Q: What is the phenylalanine in the loop at this site, and what protein does it belong to?

A: It is an aromatic side chain next to a leucine, in a GCN5-related N-acetyltransferase from Jonesia. That enzyme is the target, and the binder is a nanobody. All structures and binding outcomes here come from computation, and none has been measured.

Q: Here are the sequences, each numbered sequentially rather than by an antibody scheme.

Target: MEGMADVSGDVDVVQVAEMNRFEAWMPDGSVAGFLEYRLEGQGLFQKVLVMPHTVVNPQYEGRGVGSALVREALSWARKIGAQVDPQCSFVAAYLRRHPVYSDVWDGAGSASE

Starting nanobody: QVQLVETGGGSVQAGDSLTLSCAASERNSNIYSVGWYRQVPGKEREPVAALNLRNGKPNYADSVEGRFTISRDNAKNTMYLRMSSLKPEDTAVYYCAAYVKLPSGTFVYYWGQGTQVTVSS

This is the structural model for those sequences.
């Protein structure tokens, strides 16, 4: 089977705050995947964007949908001054490959295992 | 478990300065923030200052901005709150707090026992 084309440029990533997730919408209106989160930290304490789960519809696996979701979540973390806790392995792997995000993730938590 | 011990509380006059210390029982890379809360009897605890341990940035309550400074000595595993230009309304029990990620992935707060600060007019 031939490799599948990257579709991340066609994806509209929408934050659905009432469901605490980012959704990836295709031009045809279908949902290609989502990234769940929760926001931790109260008062003046450091906000932490915890990302426990990323789901990509099987027909879109390996086509950049997960990466598009992660980029949008990380952009939001920067905007709200949050650090990230990538409890999902996909997000953790993305951060390891993209050190440009060292402002929101220093990798210290991943050193424990 | 992180144990926090506050010291440095006491009685002073308005306009004076006072420095609080908070010693942690252990160094822990999973501490995300440390900070100070205060409580006046009959009221809820309120945040005073916090230090982000990932990027080193402090945050302050509006009522203390410009008068209080939070800092940390990593070698001593100790956090400080330098309070200047103290006012009677700063009178409270001050609590040290740490915001920690447990090995389970759960986030929790650890609290000290508190230290009294009294500012007389």

How do they meet?

A: The phenylalanine is target F45, and binder S33, Y37, A50, Y99 and Y109 surround it. Binder F107 lies on the target's strands, against E40, V48, V50 and D85. Binder K101 forms a salt bridge with target D85, and binder R54 with target D106. Every mutation is in the nanobody, and each variant is built on and compared with the current lead, initially this design.

Q: What does S29I+A50G do?

A: It ranks worse, with no reliable pose. S29 in CDR1 has no steady target contact, while A50 in CDR2 rests on target L44 and F45. Losing that methyl group may loosen the fit, but the two mutations cannot be separated.

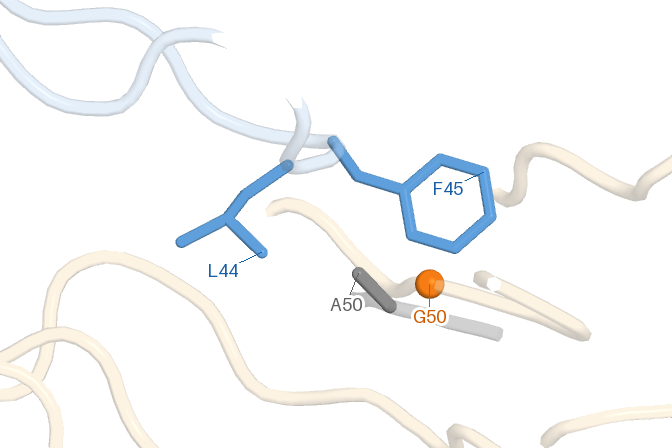
A50G beside target L44 and F45, with the old side chain gray, the new one orange and target residues blue. Each close-up shows one of several predicted models, with close polar atoms joined by dashes; the text counts only contacts that most of the models share.

Q: And S33D, in CDR1?

A: Predicted binding is stronger, and this becomes the current lead. Like serine, aspartate touches target F45 and hydrogen-bonds to the backbone of Q46. It also packs against Q46, a contact binder N52 gives up. The carboxylate may suit this polar spot better than a hydroxyl.

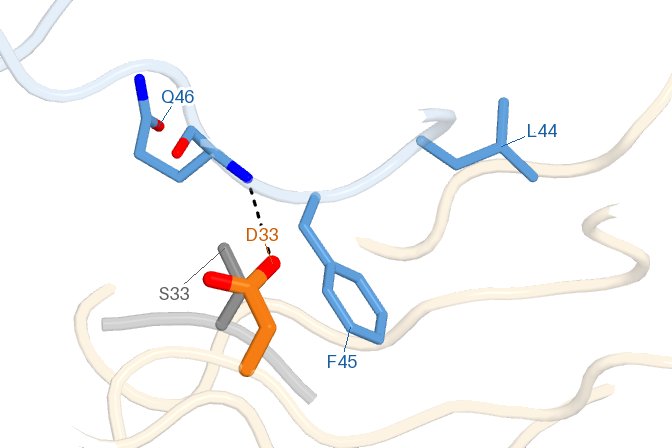
S33D with target L44, F45 and Q46.

Q: What about A50I?

A: It ranks far worse, and the pose becomes uncertain. Alanine already reaches target L44 and F45, so a branched side chain probably has no room, however hydrophobic its neighbors.

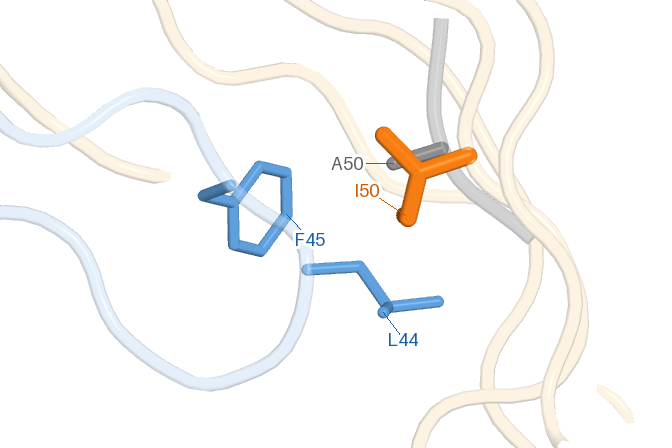
A50I with target L44 and F45.

Q: How does Y32R+F107Y fare?

A: The pair is expected to help and becomes the current lead. In CDR3, Y107 keeps phenylalanine's contacts with target E40, V48 and V50, and now both packs against and hydrogen-bonds to D85. In CDR1, R32 only grazes target V48, where tyrosine sat against it. The new hydrogen bond is a plausible cause, but neither mutation is tested alone.

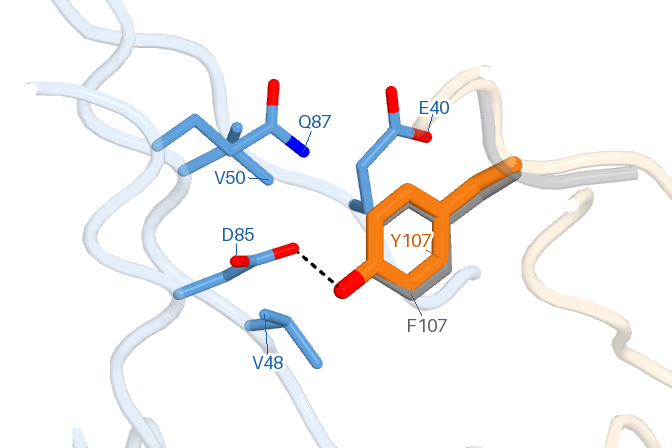
F107Y with target E40, V48, V50, D85 and Q87.

Q: What happens with D33Y?

A: Predicted binding is much weaker, and no dependable pose emerges. Aspartate fits against target F45 and the Q46 backbone, a space that is probably too tight for a ring.

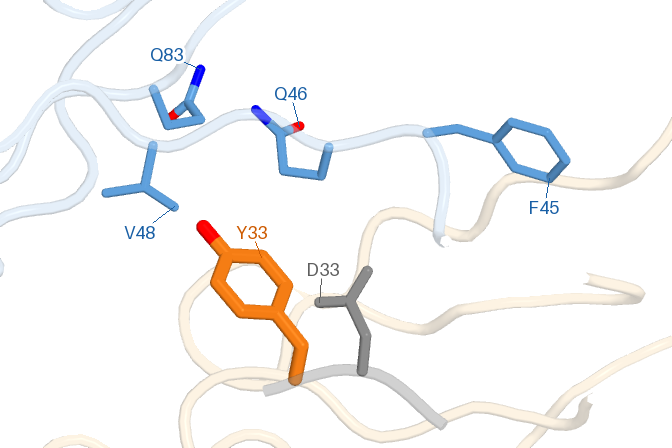
D33Y with target F45, Q46, V48 and Q83.

Q: And D33T+Y99R?

A: This variant ranks worse. T33 still touches target F45 but loses the hydrogen bond to the Q46 backbone, which R99 in CDR3 now makes. R99 keeps F45 but gives up tyrosine's contacts with target E40 and G41, including a backbone hydrogen bond. Binder Y107 also loses target V48.

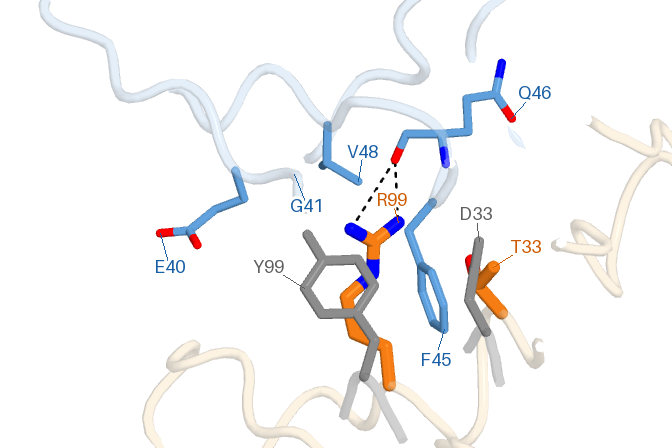
Y99R and D33T with target E40, G41, F45, Q46 and V48.

Q: What does Y99R do alone?

A: The ranking is about the same, so the current lead stays. R99 trades tyrosine's contacts with target E40, G41 and F45 for a hydrogen bond to the Q46 backbone. Binder D33 loses its own bond there, Y107 loses target V48, and N52 regains packing on Q46. The contacts do not explain why these losses cost so little, but the comparison points to D33T as the liability in the previous pair.

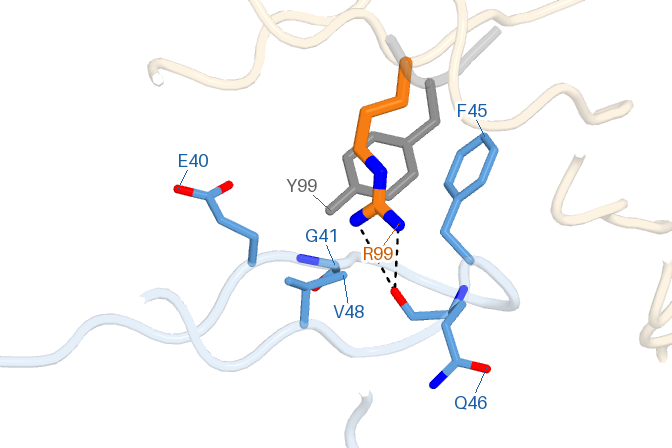
Y99R with target E40, G41, F45, Q46 and V48.

Q: Target E40 and D85 are acidic. What about Y107R?

A: It is expected to hurt badly. Arginine forms salt bridges with both and still touches target V48, but it loses V50. Binder Y99 swaps its packing on E40 for a hydrogen bond. Charge pairing apparently cannot replace a flat ring over the two valines.

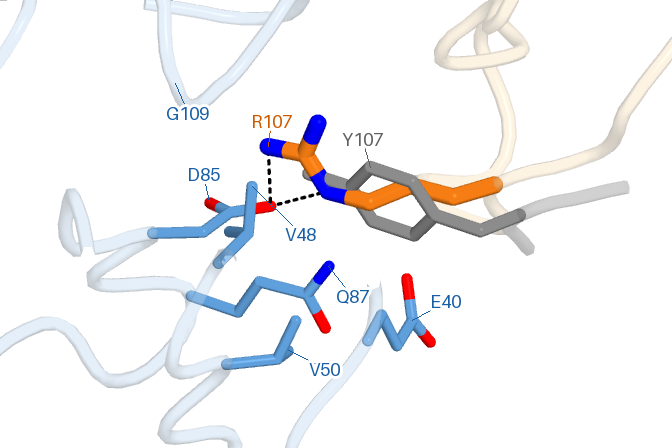
Y107R with target E40, V48, V50, D85, Q87 and G109.

Q: How about G35L+Y109K?

A: It ranks far worse and has no trustworthy pose. G35 in CDR1 only brushes target F45, while Y109 in CDR3 lies against Q42 and F45 and hydrogen-bonds to the Q42 backbone. Leucine may crowd F45, or lysine may cover it poorly; either could be responsible.

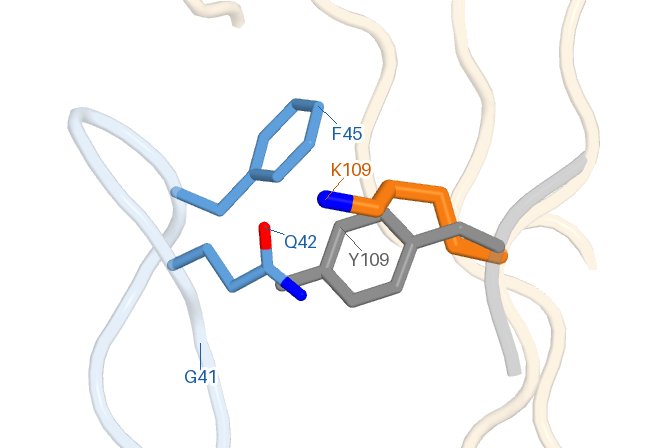
Y109K, with the variant laid onto the earlier design's pose, beside target G41, Q42 and F45.

Q: And V34F?

A: Predicted binding is essentially unchanged. Either side chain at this CDR1 position makes only glancing contact with target F45, so the ring adds little to the interface.

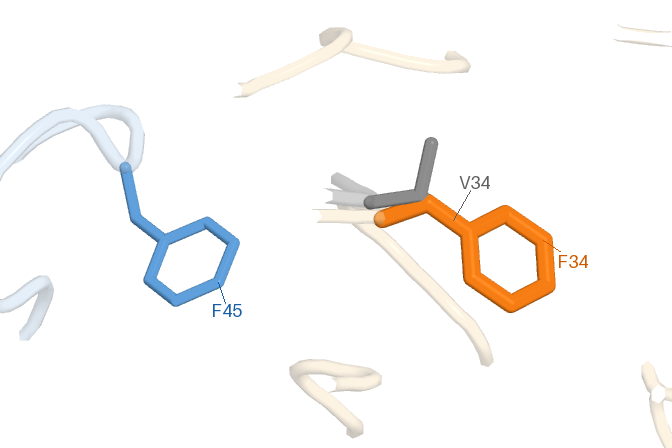
V34F with target F45.

Q: What does Y107N do?

A: Predicted binding is far weaker, with no well-defined pose. Asparagine can form hydrogen bonds, but it is probably too short and polar to cover target V48 and V50 while reaching D85.

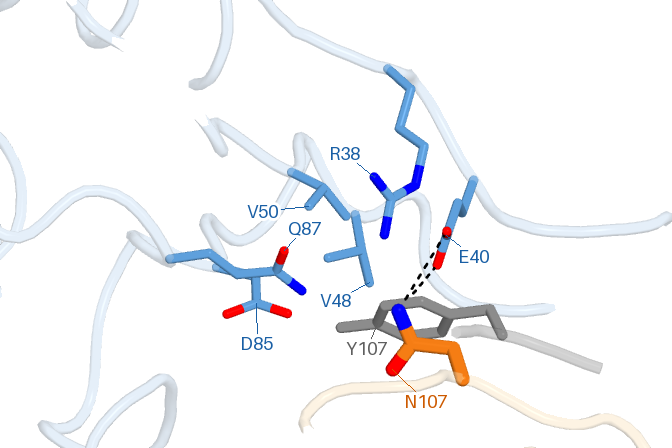
Y107N with target R38, E40, V48, V50, D85 and Q87.

Q: And D33V+Y107K?

A: The variant ranks far worse, and the nanobody shifts. K107 leaves tyrosine's patch for a salt bridge with target D106, which binder R54 loses. V33 touches target F45 but cannot hydrogen-bond to Q46 through its side chain. Binder A50 and N59 lose their packing and hydrogen bond, respectively, with target L44, while framework R45 and P47 gain contacts with target Q42. Both mutations may contribute.

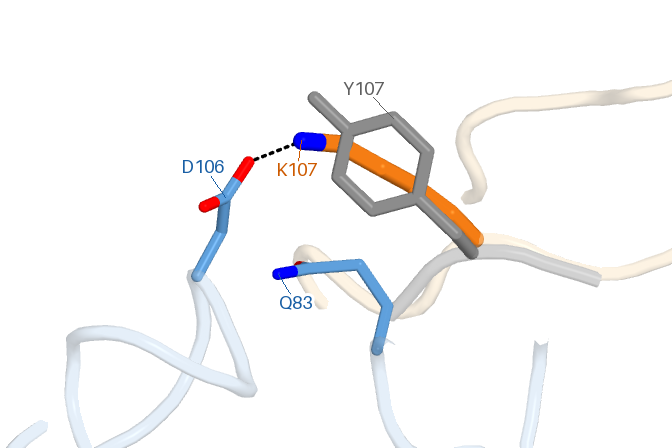
Y107K, with the old binder laid onto the new pose, beside target Q83 and D106.

Q: What about Y99F?

A: It ranks better and becomes the current lead. The ring keeps target E40, G41 and F45 and adds V48. Without the hydroxyl, its hydrogen bond to the G41 backbone goes, but binder Y109 takes that over. Binder G105 loses a backbone bond to target R38. The plain ring may settle more snugly into this partly hydrophobic spot.

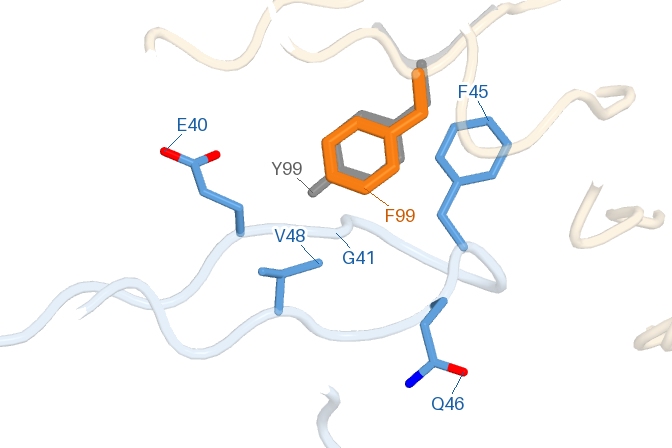
Y99F with target E40, G41, F45, Q46 and V48.

Q: How does T106D fare, in CDR3?

A: It is expected neither to help nor to hurt. Threonine has no steady target contact, and aspartate hardly reaches target R38, forming no salt bridge. Binder G105 regains its backbone bond to R38, without evident benefit.

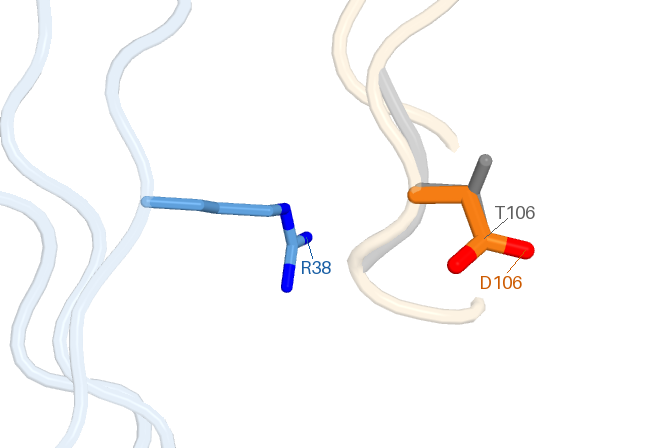
Binder T106D with target R38.

Q: And T106D+Y109M?

A: The pair ranks about level with the current lead. M109 still lies against target Q42 and F45 but loses tyrosine's hydrogen bonds to the G41 and Q42 backbone. The new aspartate again just skims target R38, and binder G105 bonds to R38.

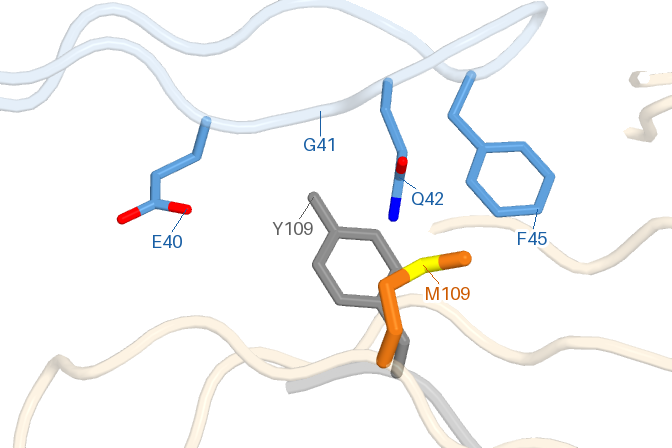
Y109M in the paired variant, with target E40, G41, Q42 and F45.

Q: What does Y109M do by itself?

A: Predicted binding hardly changes. Methionine keeps only target F45 here, so nonpolar cover for that ring seems to be enough, and the two hydrogen bonds look dispensable.

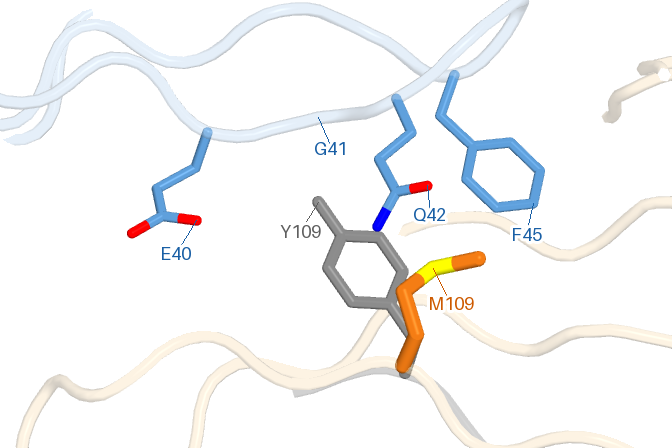
Y109M alone, with target E40, G41, Q42 and F45.

Q: What about G105A, in CDR3?

A: The ranking holds steady. This residue hydrogen-bonds to target Q87 through its backbone, which alanine does too, and the methyl adds no contact.

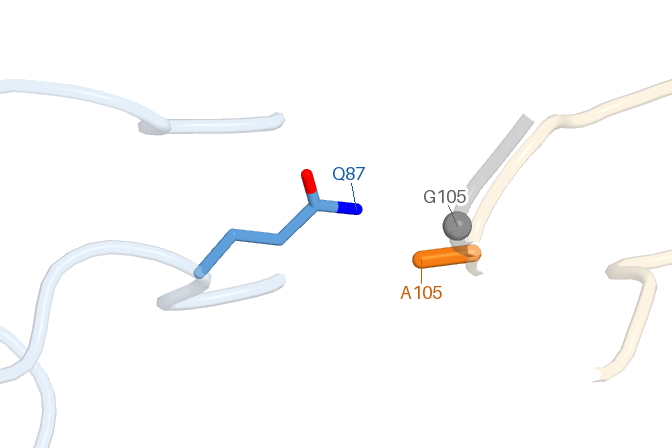
G105A with target Q87.

Q: And D33N+F99I?

A: The pair is expected to hurt. N33 loses the bond to the target's Q46 backbone, and I99 loses E40, G41 and V48, leaving both touching only F45. Binder A97 loses target F45 and Y107 loses V48, though G105 regains R38. The thinner packing may explain the drop, but neither mutation is isolated.

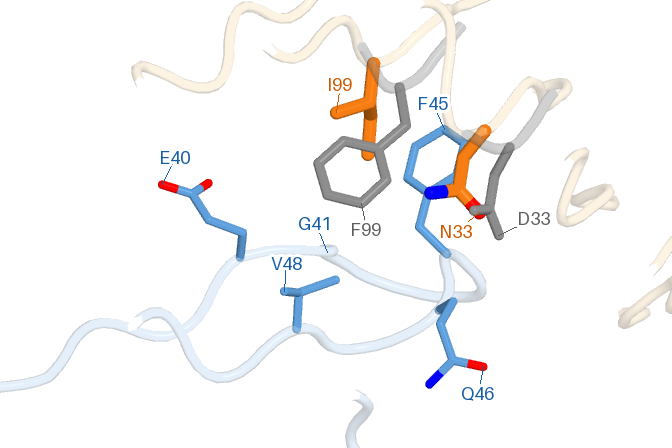
F99I and D33N with target E40, G41, F45, Q46 and V48.

Q: How does P103Y+Y107A fare?

A: It ranks far worse, without a credible pose. P103 has no steady target contact, though it may shape CDR3. Alanine removes the ring spanning target E40, V48, V50 and D85. That loss is the likelier cause given the other variants at 107, but P103Y could contribute.

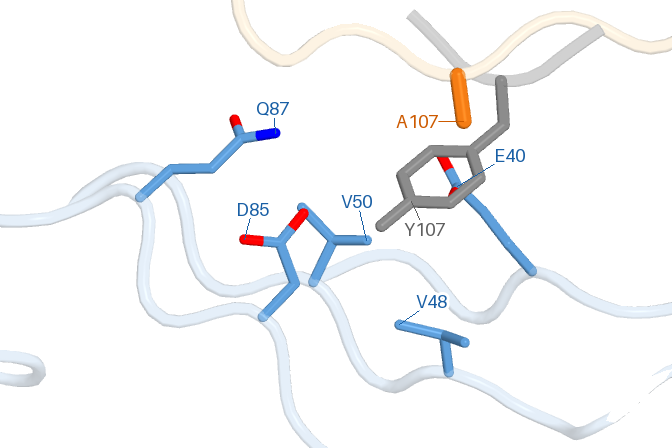
Y107A with target E40, V48, V50, D85 and Q87.

Q: Which design ranks best overall?

A: The one carrying Y32R+S33D+Y99F+F107Y. It ranks far better than the start, and its interface is predicted with confidence.

Final nanobody: QVQLVETGGGSVQAGDSLTLSCAASERNSNIRDVGWYRQVPGKEREPVAALNLRNGKPNYADSVEGRFTISRDNAKNTMYLRMSSLKPEDTAVYYCAAFVKLPSGTYVYYWGQGTQVTVSS

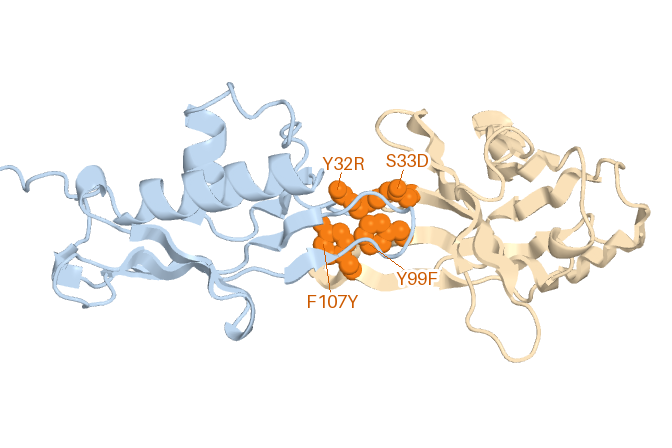
The whole final complex, with the target pale blue, the binder pale orange and side chains that differ from the start as orange spheres.

Q: What does this target want from a binder?

A: The predictions favor a close fit around target L44 and F45, and an aromatic ring over V48 and V50. That ring is binder position 107, where tyrosine also hydrogen-bonds to target D85. Around F45, they favor alanine at binder position 50, aspartate at 33 and phenylalanine at 99, with tyrosine or methionine at 109. The best design also retains the salt bridges from binder K101 to target D85 and from binder R54 to target D106, though no variant mutates either.

Binder positions 34, 105 and 106 tolerate the changes tried, with no gain. The predictions argue against bulk at 33 or 50, and against replacing the ring at 107 with a small or positively charged side chain, even one that pairs with the target's acidic residues.